The target is the YHS domain protein from Methylobacterium.

Target sequence: MGKIWLTRRGLLSLLPAAAILGPARAETPLGVPSLYAADPLTGLALRGYDAVSYRLGSEPVSGADGHDHVWSGLVWRFSSAANRGAFARAPEVYAPRLGGCDPEGVAAGRLVDADPLVASLYDGRLYLFRDAQRRARATPELLDAAEARWPDLRPAAAIGG

Starting minibinder, 63 residues: MEEEEKKRIKKEFDRIFQRIFGLLAKFGRQNFGIDDETFNKIYKIFKKFQKKVLKIYLKKKFN

Backbone model:
């Protein structure tokens, strides 16, 4: 089943700047952003879902106590020792791109928290989205724009490895 | 049954202790700039502590 990336030709790029004023409560609350969809009270990245498992099925699998790895100031939990080992060898391969922030937000210069249950794999890279509508709107062009903007937006603490 | 209740207690303990560690880690990042290597050492100590506390609780409850 091939992916069909709808490429919109040109003329819509001329839409006026009178776009809808920003969504209410779409941005990270005042204070530290919740990177990697982490629970700030527990320090569990992806709310405890196994970061490797996104590649193994249609939905991520919950990790289990006993298969943990600390990376980027967070605890990453896995469903197996094999998955933990794979992550530990190459965490940047399996961790969501953009610090786990919503790509539409990043492309617009904002850090918007994402839901670890709303995800896509694109070209081997994991992206998380705030909601299904944002995932449905994600095009390769949007993801590229977000990736280009990310180095300027990322909090220093998110990379503090 | 007793085994099912132990499983529920173990899950609840993990949830509670993970929250405590999350607060400790947040404090450490904010005040000391703790890196991943140091967090991993602290986390290992914390998990040993959690296991010991759980063992005492389960013995008290089911003994």

All structures and effects on binding described here are computed predictions, not laboratory measurements.

## Round 1: Y43E

Under Y43E, predicted binding to the target is severely impaired. Tyr43, on the binder's second helix, rests against the target's Asp68, Val70 and Val75 and hydrogen-bonds to Asp68 and Arg77. With glutamate there, the model cannot place the binder reliably. Losing the ring probably uncovers the valines while bringing a negative charge near Asp68. The starting design remains the current lead.

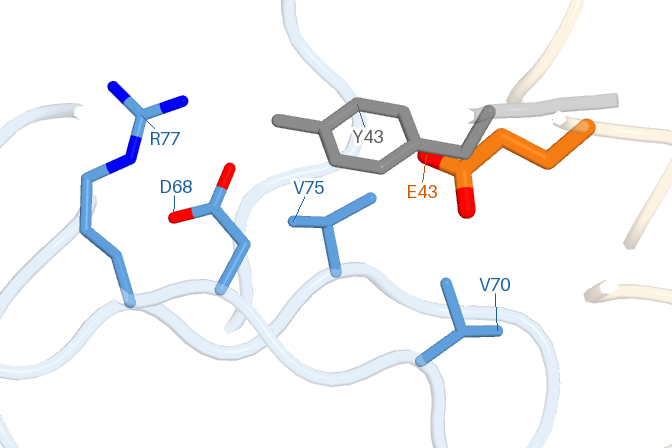
Y43E beside target residues Asp68, Val70, Val75 and Arg77, with the old side chain in gray, the new one in orange and the target's residues in blue. In every panel, a dashed line is a polar contact in that particular model; only those that persist from model to model count as bonds in the text.

## Round 2: D36V

The binder is changed by D36V, and what follows is a large loss of predicted binding. Asp36, also on helix 2, touches the target's Trp71 and Ser72 and hydrogen-bonds to the backbone of Ser72 and Gly73. A valine side chain cannot form such bonds, which may be why no dependable complex emerges. The mutation is dropped.

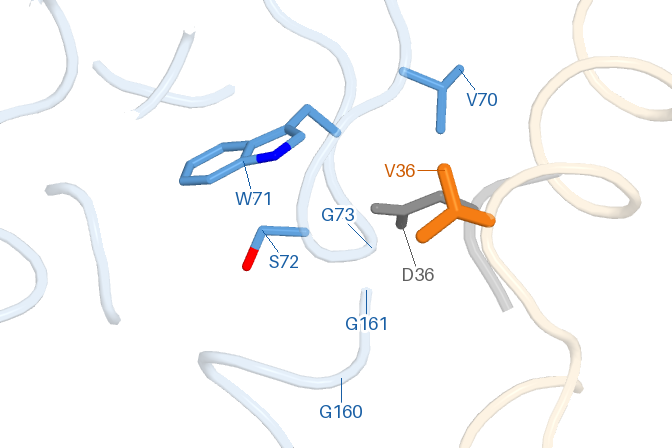
D36V laid onto the earlier design's pose, near target residues Trp71, Ser72 and Gly73.

## Round 3: Q18Y

Owing to Q18Y, the modelled complex weakens. Gln18, on the binder's first helix, lies against the target's Thr42 and Leu44 and hydrogen-bonds to Arg77. The variant's position on the target is uncertain, so its contacts cannot be read, but a rigid aromatic ring may be too bulky here. The current lead is unchanged.

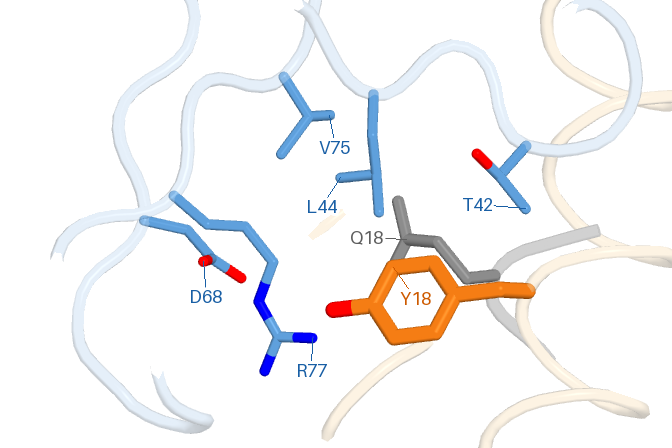
Q18Y with target residues Thr42, Leu44 and Arg77.

## Round 4: D36N

When you put D36N into the binder, predicted affinity falls, and the model settles on no clear binding arrangement. Asparagine has nearly the shape of aspartate, but it is neutral and trades an acceptor oxygen for a donor group. This suggests that the target backbone at Ser72 and Gly73 prefers a charged carboxylate. Asp36 stays.

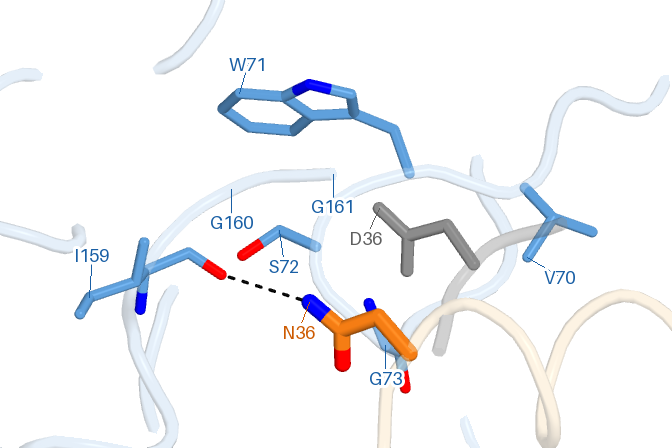
D36N with target residues Val70 to Gly73 and Ile159 to Gly161.

## Round 5: G22M

Judged against the current lead, the G22M variant's predicted hold on the target is firmer. Gly22, on helix 1, only grazes the target loop at Leu41, Thr42 and Gly43, whereas methionine reaches across to lie against Thr42 and Gly43. Elsewhere, the binder's Asn40 gains a hydrogen bond to the backbone of target Val70, and its Phe39 loses touch with target Gly73.

Methionine plausibly fills an empty space, and it also favors a helix more than glycine does. G22M is carried forward.

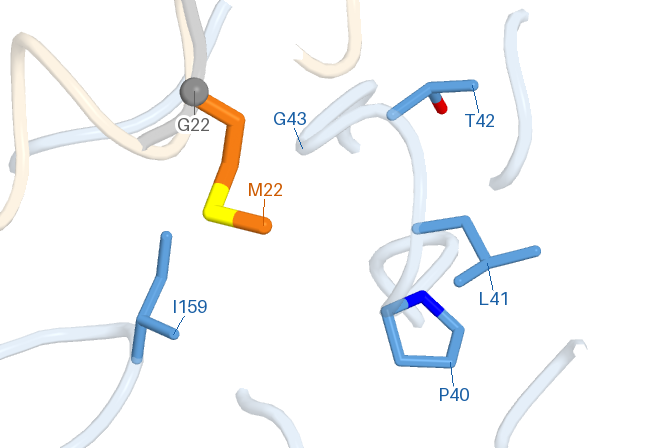
G22M, with the old binder laid onto the new pose, beside target residues Leu41, Thr42 and Gly43.

## Round 6: Q18L

Next comes Q18L, and binding rises, according to the model. In the current lead, the binder's Gln18 rests only on the target's Thr42. Leucine keeps that contact and also reaches Leu44 and Val75, while the binder's Phe39 picks up target Val70. A medium-sized hydrophobic side chain seems to fit this largely nonpolar patch better than glutamine's amide or tyrosine's ring. Q18L joins G22M in the current lead.

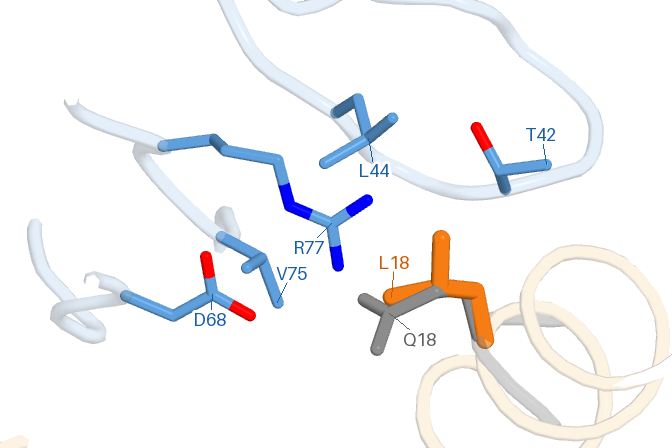
Q18L with target residues Thr42, Leu44 and Val75.

## Round 7: D36P

With D36P, computed binding is badly impaired. Proline gives up the contact with target Trp71 and the hydrogen bonds to Ser72 and Gly73, touching the target's terminal Gly161 instead. The binder's Arg19 and Met22 both lose target Thr42, and its Phe39 loses Val70, although its Asn40 gains a hydrogen bond to His69. Such scattered changes suggest that proline, which can distort a helix, shifts how the binder sits. It is not kept.

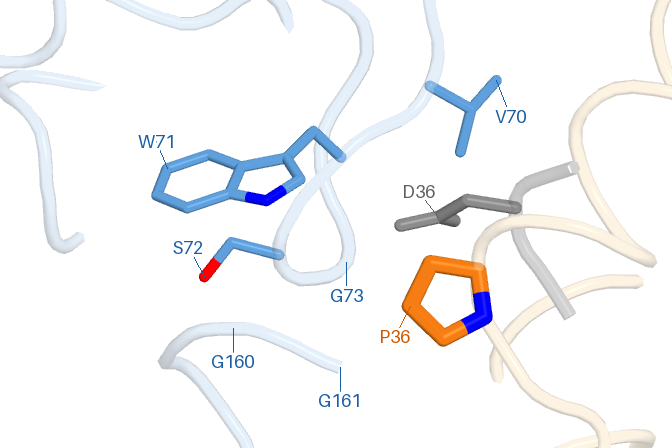
D36P with target residues Trp71, Ser72, Gly73 and Gly161.

## Round 8: F21W

The binder takes on F21W, and the predicted result is stronger binding. Phe21, on helix 1, sits against the target's Val70 and Val75, yet the larger tryptophan only brushes them. The binder's Leu18 also loses target Val75, and its Arg19 loses Leu41 and Thr42. These contacts do not explain the improvement. The current lead now carries G22M+Q18L+F21W.

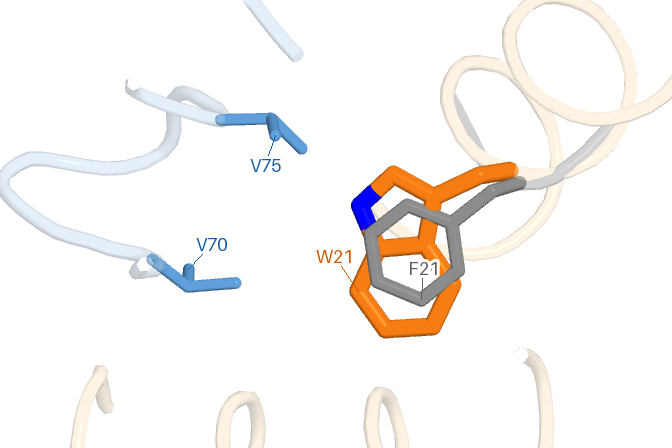
F21W with target residues Val70 and Val75.

## Round 9: D36Y

As a result of D36Y, the complex is predicted to weaken sharply. Tyrosine lies against the target's Trp71 and Gly161 but lacks aspartate's hydrogen bonds to the Ser72 and Gly73 backbone. New contacts appear between binder Trp21 and target Val70, and between binder Met22 and target Leu30. The extra packing apparently cannot replace the polar anchor, and the current lead keeps Asp36.

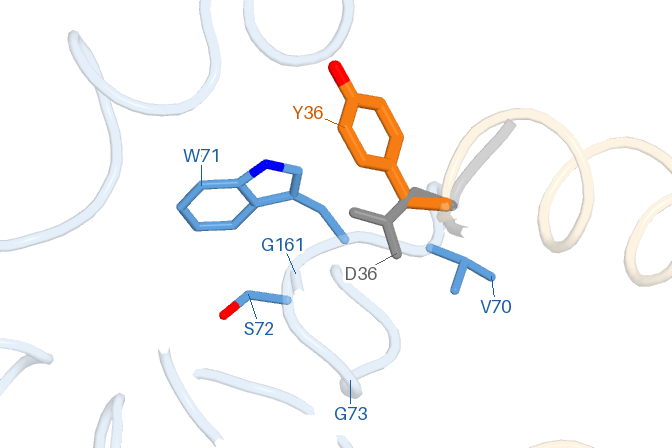
D36Y with target residues Val70 to Gly73 and Gly161.

## Round 10: E37D

Put E37D into the binder, and expected affinity holds about level. Although it directly follows Asp36 on helix 2, position 37 makes no lasting contact with the target as either glutamate or aspartate. The mutation shortens the side chain and keeps its charge, so the target probably sees little difference. It is not adopted.

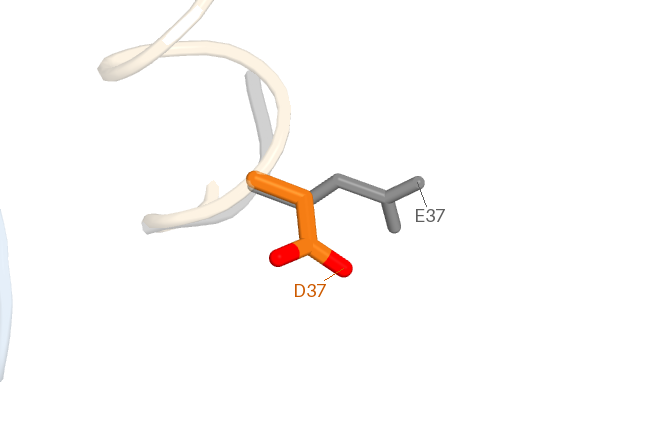
E37D, with no target residue close enough to be drawn.

## Round 11: Q30K

Compared with the current lead, the Q30K variant's modelled grip is about the same. Neither glutamine nor lysine at this helix 1 position engages the target consistently, so the added positive charge seems to have no partner to attract or repel. Gln30 stays.

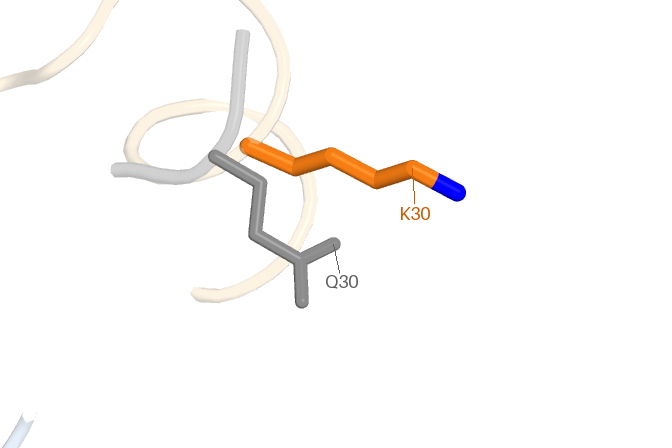
Q30K, with no target residue near enough to show.

## Round 12: N40S

This round tries N40S, and binding drops in the model. Asn40, on helix 2, nestles against the target's Val70 and hydrogen-bonds to its backbone. Serine hardly reaches that valine, and the binder's neighboring Phe39 loses contact with it too. Serine can form hydrogen bonds, but it is probably too short to span this gap. The mutation is set aside.

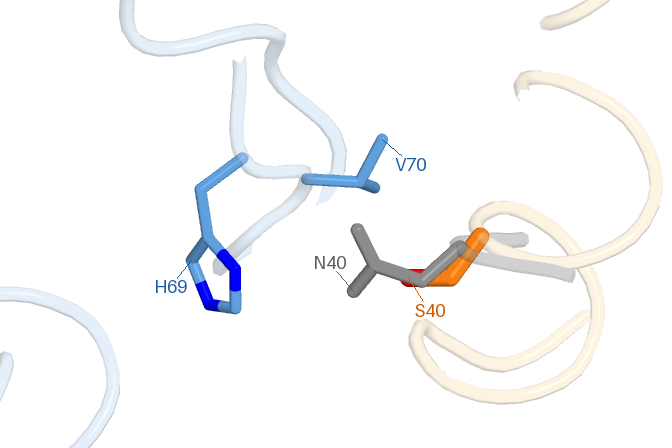
N40S with target residues His69 and Val70.

## Round 13: K26R

Under K26R, predicted binding is essentially preserved. Lys26, on helix 1, has no persistent partner on the target, and arginine finds none either. Arginine offers more hydrogen-bond donors with the same charge, but they appear to go unused here. The current lead keeps its lysine.

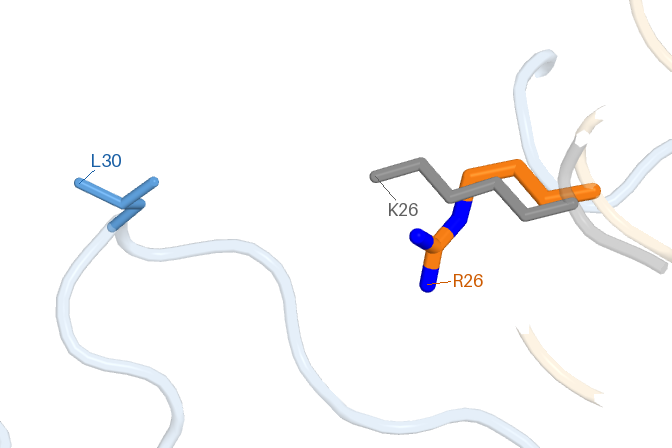
K26R with target residue Leu30.

## Round 14: Y43N

The binder is altered by Y43N, and a steep loss of computed binding follows. In the current lead, Tyr43 covers the target's Asp68, Val70 and Val75 and hydrogen-bonds to Asp68. With asparagine, the model finds no convincing way to dock the binder.

Asparagine is neutral, so charge repulsion alone is unlikely to explain the glutamate result in round 1. Both mutations remove the ring's reach and nonpolar surface, which is the likelier shared cause. Tyr43 is retained.

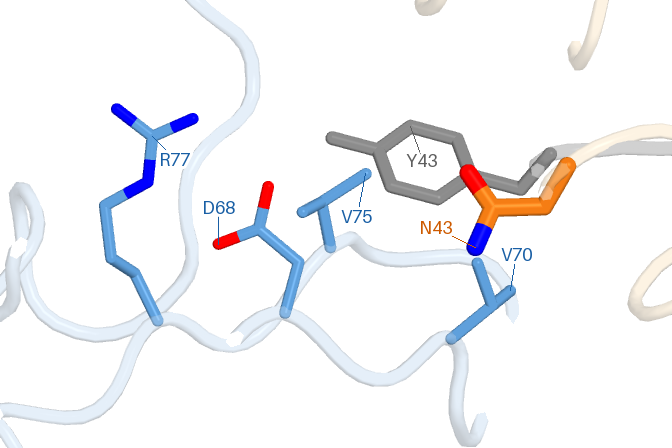
Y43N laid onto the earlier design's pose, with target residues Asp68, Val70, Val75 and Arg77.

## Round 15: L18T

Owing to L18T, the predicted complex weakens greatly. The binder's Leu18 leans on the target's Thr42 and Leu44, while the threonine variant has no well-defined placement. Threonine is shorter, more polar and branched close to the backbone, so it may both underfill the patch and unsettle helix 1. Leucine stays, having fared best of the residues seen here.

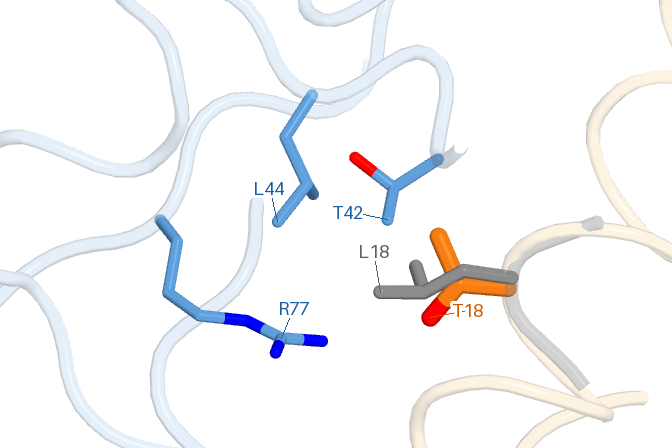
L18T with target residues Thr42, Leu44 and Arg77.

## Round 16: D36M

When D36M goes into the binder, predicted affinity falls a long way. Methionine maintains contact with the target's Trp71, but the hydrogen bonds to Ser72 and Gly73 disappear, and binder Phe39 comes away from target Val70. As with tyrosine, touching Trp71 seems insufficient without a group that grips the loop backbone. The current lead is unchanged.

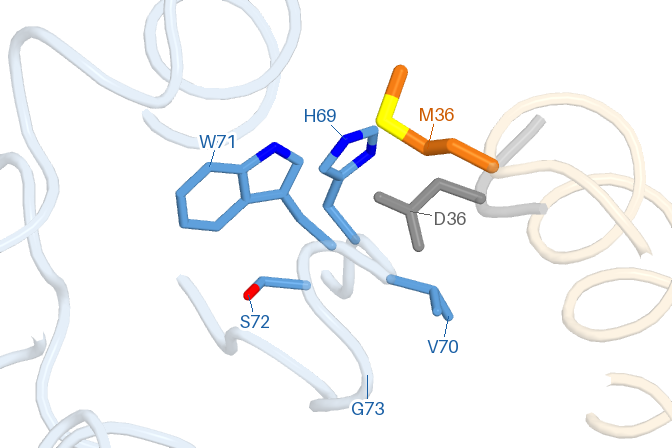
D36M with target residues His69 to Gly73.

## Round 17: N40F

Set against the current lead, the N40F variant's computed hold is looser. Phenylalanine lies against the target's His69 and Val70 but cannot make asparagine's hydrogen bond to the Val70 backbone. The binder's Asp36 gains packing against target Ser72, while its Phe39 loses Val70. Small serine and large phenylalanine both forfeit that hydrogen bond and the Phe39 contact, which suggests these matter more than added bulk. Asn40 is kept.

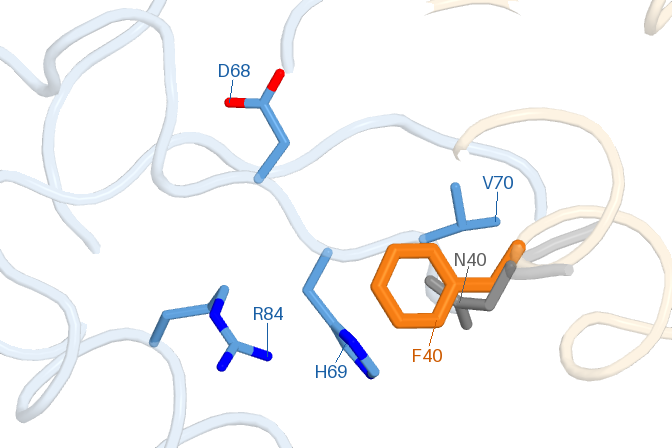
N40F with target residues Asp68, His69, Val70 and Arg84.

## The final design

The best design overall is the round 8 variant, Q18L+F21W+G22M. It is predicted to bind far better than the starting design, and its interface is modelled with confidence.

Final sequence: MEEEEKKRIKKEFDRIFLRIWMLLAKFGRQNFGIDDETFNKIYKIFKKFQKKVLKIYLKKKFN

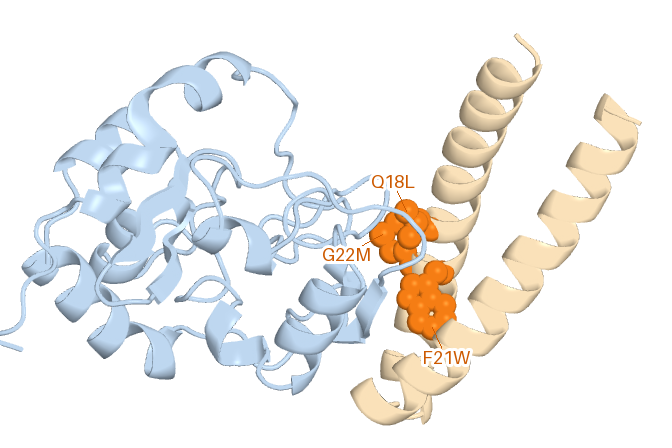
The whole final complex, with the target in pale blue, the binder in pale orange and the side chains changed by Q18L+F21W+G22M as orange spheres.

## What this target wants from a binder

On the binder's second helix, the predictions favor side chains that make well-placed hydrogen bonds along the target's Asp68 to Gly73 stretch. Position 36 calls for aspartate, which holds the backbone of Ser72 and Gly73. Even asparagine falls short there, and valine, proline, tyrosine and methionine carry large penalties. Position 40 does better with asparagine, which reaches the backbone of target Val70, than with serine or phenylalanine. Position 43 favors tyrosine, which covers the target's Val70 and Val75 while bonding to Asp68.

On the first helix, the predictions favor hydrophobic side chains of suitable size. Leucine at 18 meets the target's Thr42 and Leu44, and methionine at 22 meets Thr42 and Gly43. Tryptophan is preferred to phenylalanine at 21, for reasons the contacts leave open.

The modelled interface also includes salt bridges from binder Asp14 to target Arg77 and from binder Lys47 to target Asp65, though each of these binder residues sits near a like charge as well. Binder Arg29 hydrogen-bonds to the backbone of target Gly73, and binder Phe39 rests on target Val70. None of these positions is mutated here, so their importance is untested.

The changes to avoid, going by the predictions, are trading hydrogen bonds to the target backbone for bulk at 36 or 40, replacing the ring at 43 with a smaller polar or acidic group, and putting tyrosine or threonine at 18. The mutations tried at 26, 30 and 37, which have no regular partner on the target, make little predicted difference.